A binder for the helix-turn-helix type 11 domain-containing protein faces a chemically mixed site, in which charged and polar helical residues lie beside short strands and a loop rich in glycine and aromatic side chains. The problem was to cover the nonpolar surfaces while providing partners for the charges and exposed backbone. All structures and outcomes described here were computational predictions, untested by experiment.

The target sequence was: MSFEEAKKIIKAMIKQNNKVSRKDISIKLGVSEKTITRYINEIPSIKYVGWGKYGHWIISQNVPQDVSQNVPRRS

The starting antibody Fv was: VH: EVQLQQSGTVLARPGTSVKMSCKASGYTFTDYYIHWVKQRPGQGLEWIGSIYLPNGKTNYKQKFKGKAKLTAVTSASTAYMEVNSLTNEDSAVYYCTRGLNGGILGYWGQGTLVTVSA VL: DIQMTQTTSSLSASLGDRVTIGCRASQDVDDYLNWYQQKPDGAVRLLIYYADTLFSGVPSRFSGSGSGTHFSLTISNLEQEDIGTYFCHQDYSLVMTFGSGTKLEIK

The two are predicted to dock like this:
Amino acid sequence: MSFEEAKKIIKAMIKQNNKVSRKDISIKLGVSEKTITRYINEIPSIKYVGWGKYGHWIISQNVPQDVSQNVPRRS
Amino acid sequence: EVQLQQSGTVLARPGTSVKMSCKASGYTFTDYYIHWVKQRPGQGLEWIGSIYLPNGKTNYKQKFKGKAKLTAVTSASTAYMEVNSLTNEDSAVYYCTRGLNGGILGYWGQGTLVTVSA
Amino acid sequence: DIQMTQTTSSLSASLGDRVTIGCRASQDVDDYLNWYQQKPDGAVRLLIYYADTLFSGVPSRFSGSGSGTHFSLTISNLEQEDIGTYFCHQDYSLVMTFGSGTKLEIK
């Protein structure tokens, strides 16, 4: 499964249920939770609001006006 | 480089208030949580509360509701914490930290030492 | 609140050693378990999140394991710069909590 195909499925699962767990995504894609963490880290439009079991995913549109800084963080 | 620069040491009297700052750089300030953590001398770490910069919404540990107030000035990329009605129990180092994903405390300020004495 | 217990408060080891620091949660926290290092000067940094995921820029001699209620941090090939206090932290519940810390010294 390509990363672009996985990204599409992850976004669809979040749209269906914004409280979907990394475990549920890993089962759907047939990969480890660690791989899901890596995939999500590579999709800048996916963010988690809140924490733990009380949070939820969002998919931001990343409108161009949100480019006042070069990079949100450095790696 | 993500950096959180905190304001300097405060010497305060009991019953007064202190407002400390946390200036962020190297990232888009309005995209993340800022969390605040207390450490009393020789003790462990205690979460105080958090502010979600995209909407300004705050969450506090119950014991700090009404005691600590979290704010931010987005045009200055600066978060603030005010601690009121100071007692000896408030003598601590206070850290600000930026969340990665929710409550994962990815980047830390250097801490602000507050000493409350009669 | 979820209590995080680090039974070992201090630990002394030699350069090059492999050390393991334990952490136990009073309730199931899934993998919402993070590890931090506090240097002697007070500087704090994230090491591990989601129990076993290495944070960017952290040396690979650090590793984490566990899920649910039992977790550990392992440091392989201990170096002088690893002196400090190590805290576990859960962000599973709305009230985030830390372990009491394990101070690591190099003899």

Residues were numbered sequentially along each chain. Binder residues carry the prefix VH or VL, and unprefixed residues belong to the target. Each trial was compared with the baseline, the best design up to that point.

## Trial 1: VH Tyr27 and Tyr52

VH p.Tyr27Asn altered a CDR-H1 residue with no stable target contact, while VH p.Tyr52Arg replaced a CDR-H2 ring resting against Val49. With both made, predicted binding was comparable, and the baseline stood. The arginine only grazed Val49 and His56, and the pose shifted. VH Phe29 met Lys47, perhaps offsetting the loss of the hydrogen bond from VH Tyr33 to Gly50 and the approach of VH Arg98 to the like-charged Lys47.

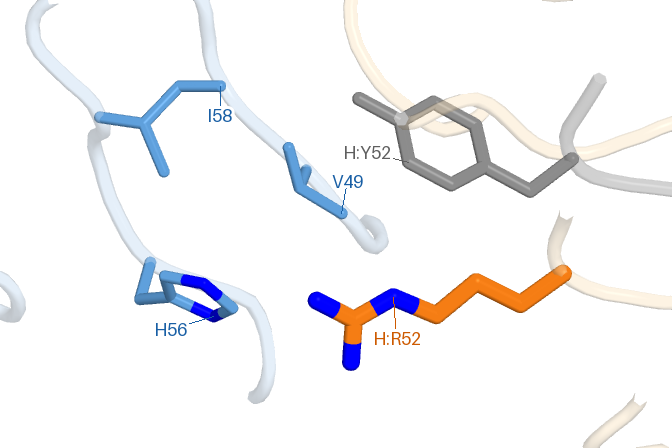
VH p.Tyr52Arg near Val49, His56 and Ile58, with the old side chain gray, the new one orange and target residues blue. The close-ups each come from a single predicted structure, whose polar contacts are dashed; the description keeps to bonds found in a majority of the models.

## Trial 2: VH Gly102 and VL Met96

VH p.Gly102Pro changed a CDR-H3 glycine that brushed Tyr48, Gly50 and Trp51, and VL p.Met96Asn changed a CDR-L3 side chain lying against Trp51. Together they severely impaired predicted binding and were discarded. No reliable pose emerged. Proline restricts the backbone, and asparagine is a short, polar partner for an indole ring, so either could have been responsible.

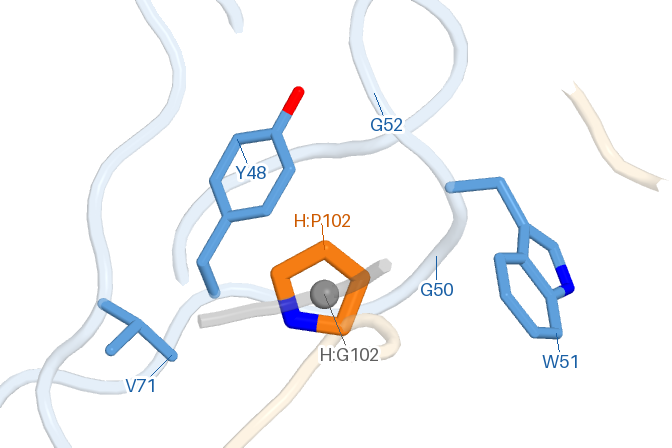
VH p.Gly102Pro near Tyr48, Gly50, Trp51 and Gly52.

## Trial 3: VH Tyr52 and VL Met96

VH p.Tyr52Lys and VL p.Met96Leu replaced residues contacting Val49 and Trp51, respectively. The variant was predicted to be the weaker binder and was dropped. Its placement was uncertain. The earlier tolerance of arginine at VH 52 suggested that branched leucine might fit Trp51 less well than flexible methionine, although lysine could not be excluded as the cause.

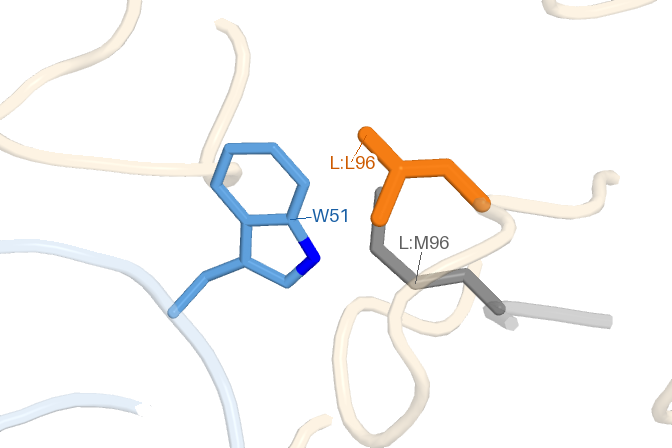
VL p.Met96Leu beside Trp51.

## Trial 4: VL Tyr50

VL p.Tyr50Asp replaced a CDR-L2 ring that lay against Arg22 and Thr37. It was a setback for predicted binding and was not retained. The complex could not be modelled with confidence. Although aspartate complements arginine in charge, it probably could not replace the broad aromatic surface spanning these helical residues.

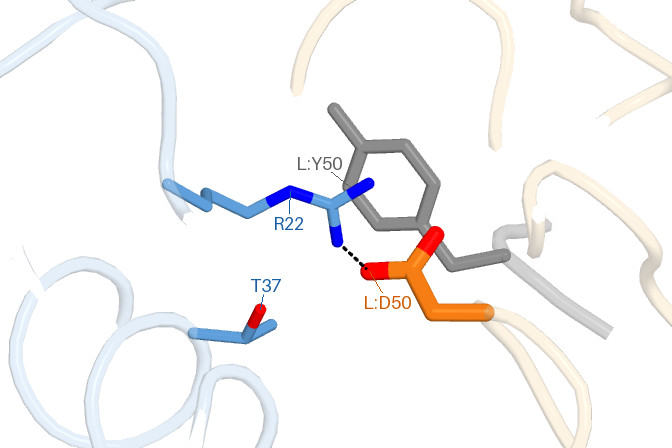
VL p.Tyr50Asp with Arg22 and Thr37.

## Trial 5: VH Tyr27

VH p.Tyr27Phe removed the hydroxyl from a residue with no lasting target contact. Predicted binding held steady, leaving the baseline in place. The pose moved, but phenylalanine likewise found no stable partner, consistent with a position outside the interface.

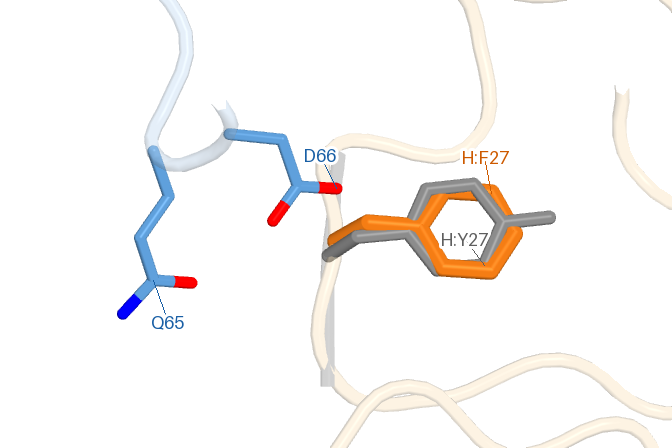
VH p.Tyr27Phe with Gln65 and Asp66, the old binder superimposed on the new pose.

## Trial 6: VL Asp31 and Val95

VL p.Asp31Asn neutralized a CDR-L1 residue that formed a salt bridge with Arg22 but sat near the like-charged Glu33. It was paired with VL p.Val95Ile, at a position without steady contact. The pair did not appreciably alter predicted binding and was not adopted. In a shifted pose, the asparagine hydrogen-bonded to Arg22 and Glu33, while the isoleucine remained unengaged. Relief of repulsion may have balanced the lost salt bridge.

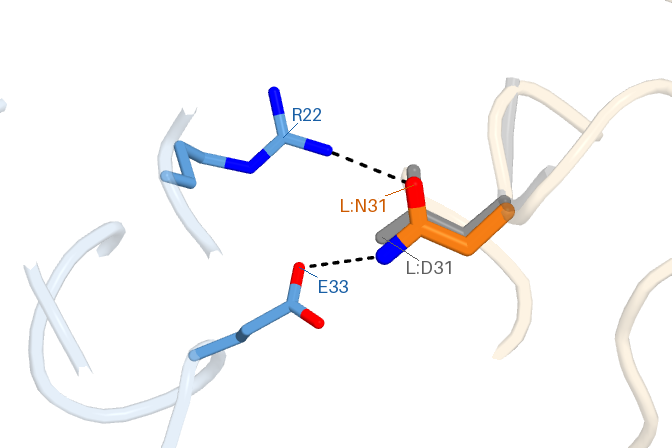
VL p.Asp31Asn with Arg22 and Glu33.

## Trial 7: VH Arg98

VH p.Arg98Gln removed a charge at the base of CDR-H3, where arginine had no persistent target contact. Binding was expected to be comparable, so the baseline was kept. Glutamine also stayed clear despite a change in pose, suggesting that this charge contributed little.

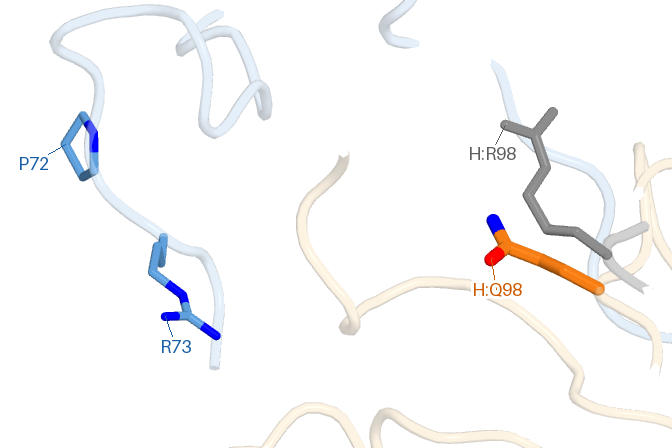
VH p.Arg98Gln with Pro72 and Arg73.

## Trial 8: VH Pro54 and Gly103

VH p.Pro54Gly altered a CDR-H2 residue lacking steady contact, and VH p.Gly103Ile enlarged a CDR-H3 residue that skimmed Gly50 and Trp51. The combination greatly impaired predicted binding and was rejected. No dependable pose was obtained. Isoleucine may have crowded the target loop, or the loss of proline may have loosened CDR-H2.

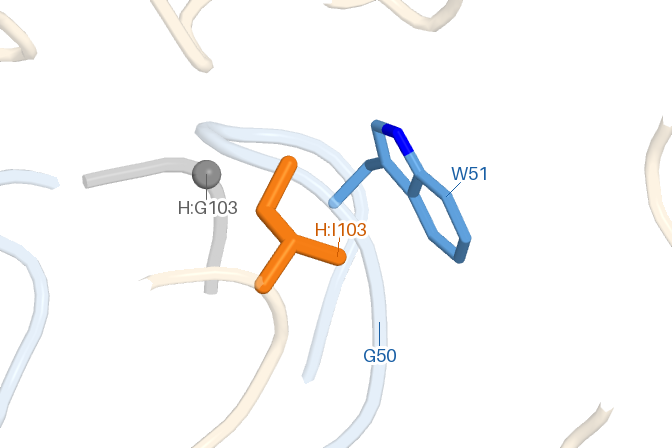
VH p.Gly103Ile beside Gly50 and Trp51.

## Trial 9: VH Asp31 and Asn101

VH p.Asp31Glu lengthened the CDR-H1 residue salt-bridged to Lys47, while VH p.Asn101Tyr enlarged a CDR-H3 residue touching Tyr48. This variant was predicted to be the stronger binder and became the baseline. The glutamate kept the salt bridge and also lay against Lys47, as VH Tyr32 now did. The new tyrosine contacted Ile40, Tyr48 and Trp57 and hydrogen-bonded to Asn41. A ring with a polar tip plausibly suited this hydrophobic patch and its polar edge, though the mutations were not tested separately.

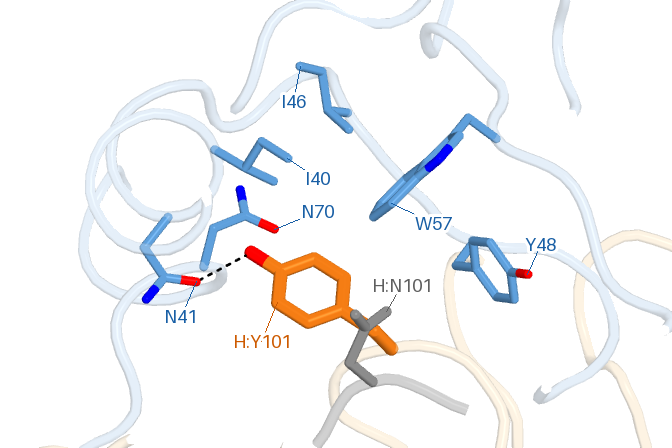
VH p.Asn101Tyr among Ile40, Asn41, Tyr48 and Trp57.

## Trial 10: VL Thr53

VL p.Thr53Asn changed a CDR-L2 residue in marginal contact with Thr37. It was an improvement for predicted binding and was carried forward. Asparagine settled against Thr37, probably because its longer side chain reached the helix more readily.

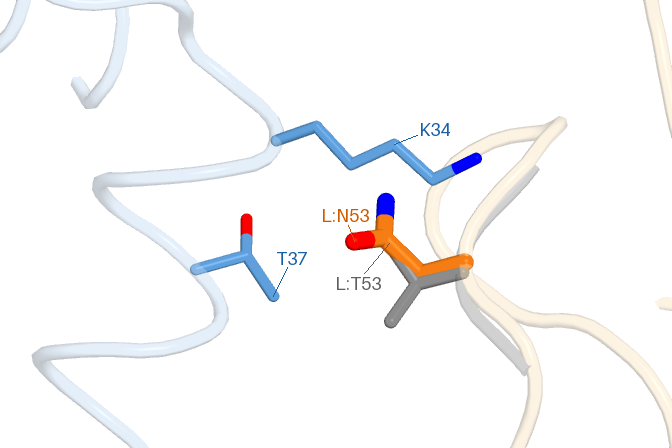
VL p.Thr53Asn near Lys34 and Thr37.

## Trial 11: VL Asp31 and Leu94

VL p.Asp31Asn again replaced the salt-bridge partner of Arg22, now alongside VL p.Leu94Ile, at a CDR-L3 residue that touched Tyr54 and made a backbone hydrogen bond with Trp51. Predicted binding deteriorated sharply, and neither was kept. Isoleucine preserved those contacts, but asparagine only brushed Arg22 and Glu33. Unlike in trial 6, no hydrogen bonds replaced the salt bridge, which may have contributed, although a cost of branching at VL 94 remained possible.

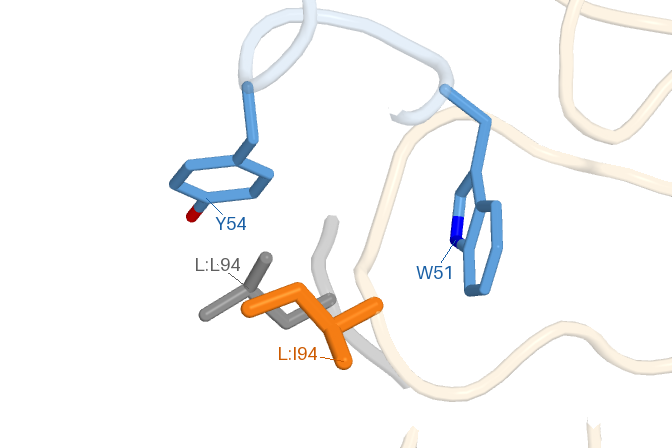
VL p.Leu94Ile with Trp51 and Tyr54.

## Trial 12: VL Tyr92 and Met96

VL p.Tyr92Asp replaced a CDR-L3 residue that rested on Lys53 and paired with its backbone, and VL p.Met96Glu replaced the methionine against Trp51. These changes markedly impaired predicted binding and were abandoned. The pose was unresolved. Both exchanged nonpolar surface for carboxylates, which are costly to bury, but their effects could not be separated.

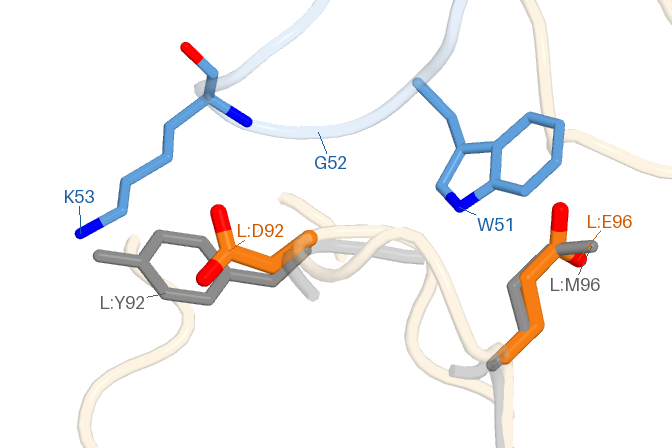
VL p.Tyr92Asp and VL p.Met96Glu with Trp51, Gly52 and Lys53, the variant superimposed on the earlier design's pose.

## Trial 13: VH Tyr33 and Gly103

VH p.Tyr33Glu replaced a CDR-H1 ring that covered Val49, Gly50 and Trp51 and hydrogen-bonded to the Gly50 backbone. VH p.Gly103Val added bulk where glycine had grazed Gly50 and Trp51. Binding was expected to be far poorer, and the baseline was retained. No credible pose was found. Loss of the ring, crowding by valine or both could have disrupted the fit around Trp51.

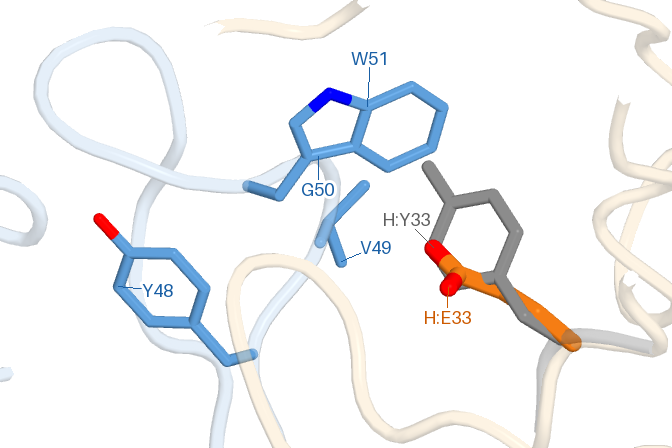
VH p.Tyr33Glu with Val49, Gly50 and Trp51, the variant superimposed on the earlier design's pose.

## Trial 14: VH Tyr32 and VL Tyr49

VH p.Tyr32Glu replaced a CDR-H1 ring touching Lys47, while VL p.Tyr49Phe altered a framework residue that contacted Thr37 and hydrogen-bonded to Asn41. The pair improved predicted binding and entered the baseline. Phenylalanine kept the Thr37 contact without the hydrogen bond, and the new glutamate had no steady partner. VH Glu31 retained only its salt bridge to Lys47, and VL Leu94 lost its hydrogen bond to Trp51. The contacts did not explain the gain.

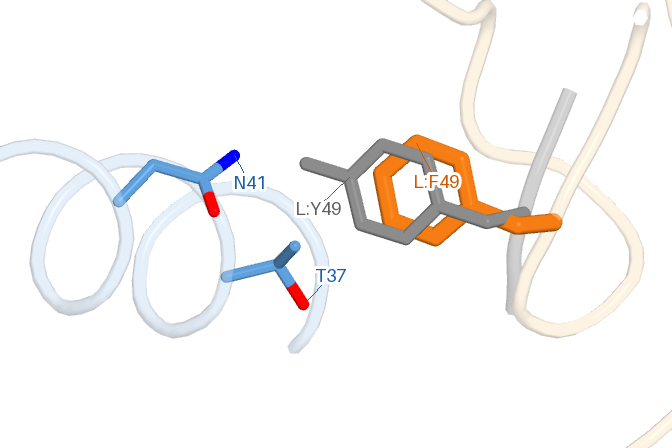
VL p.Tyr49Phe with Thr37 and Asn41.

## Trial 15: VH Tyr33

VH p.Tyr33Phe removed the hydroxyl from the residue that lay against Gly50 and Trp51 and hydrogen-bonded to the Gly50 backbone. The variant was predicted to be the weaker binder and was set aside. The ring contacts survived, but the hydrogen bond disappeared, as did the contact of VL Asn53 with Thr37. The hydroxyl therefore probably helped to position the binder.

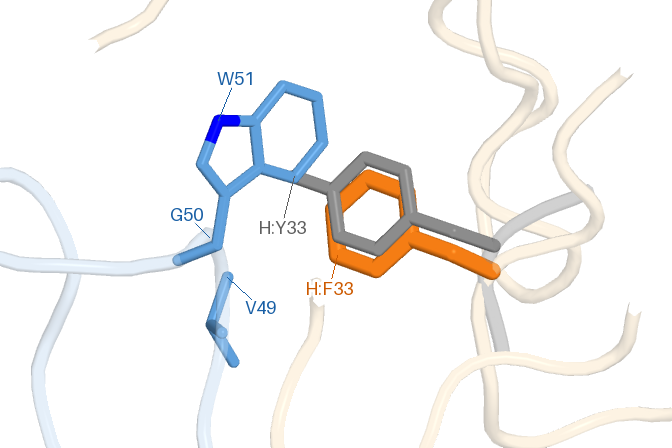
VH p.Tyr33Phe with Val49, Gly50 and Trp51.

## The resulting design and the demands of the site

The best design, from trial 14, carried VH p.Asp31Glu, p.Tyr32Glu and p.Asn101Tyr with VL p.Tyr49Phe and p.Thr53Asn. It was predicted to bind far better than the starting Fv, with moderate confidence in the modelled interface.

Its sequence was: VH: EVQLQQSGTVLARPGTSVKMSCKASGYTFTEEYIHWVKQRPGQGLEWIGSIYLPNGKTNYKQKFKGKAKLTAVTSASTAYMEVNSLTNEDSAVYYCTRGLYGGILGYWGQGTLVTVSA VL: DIQMTQTTSSLSASLGDRVTIGCRASQDVDDYLNWYQQKPDGAVRLLIFYADNLFSGVPSRFSGSGSGTHFSLTISNLEQEDIGTYFCHQDYSLVMTFGSGTKLEIK

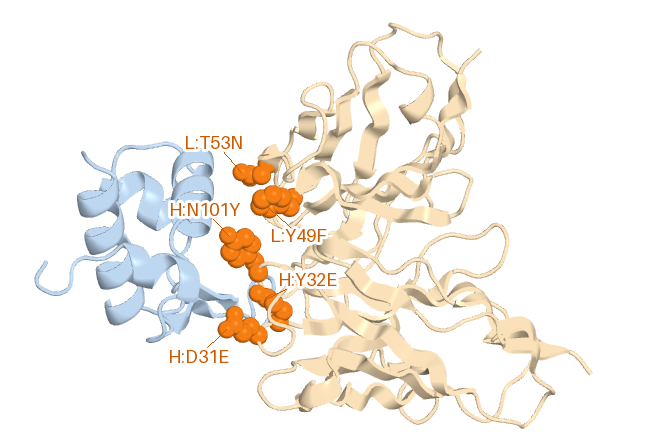
The final complex, with the target pale blue, the binder pale orange and side chains differing from the start as orange spheres.

The predictions favored close enclosure of Trp51 by VH Tyr33, His35, Trp47, Ser50 and Asn59 and VL Met96, with VL residues 91 to 93 supplying backbone hydrogen bonds to the target loop. Tyrosine was preferred to phenylalanine at VH 33, beside the Gly50 backbone, and to aspartate at VL 50, against Arg22 and Thr37. Thr37 was also well served by VL Asn53 and accepted VL Phe49. The best design placed tyrosine at VH 101 against Ile40, Tyr48 and Trp57, and acidic residues at VH 31 and VL 31 opposite Lys47 and Arg22.

The predictions argued against replacing VL Met96, introducing proline at VH 102, adding branched bulk at VH 103, or putting carboxylates at VH 33 or VL 92. Each of these cautions, however, came from paired mutations and remained provisional.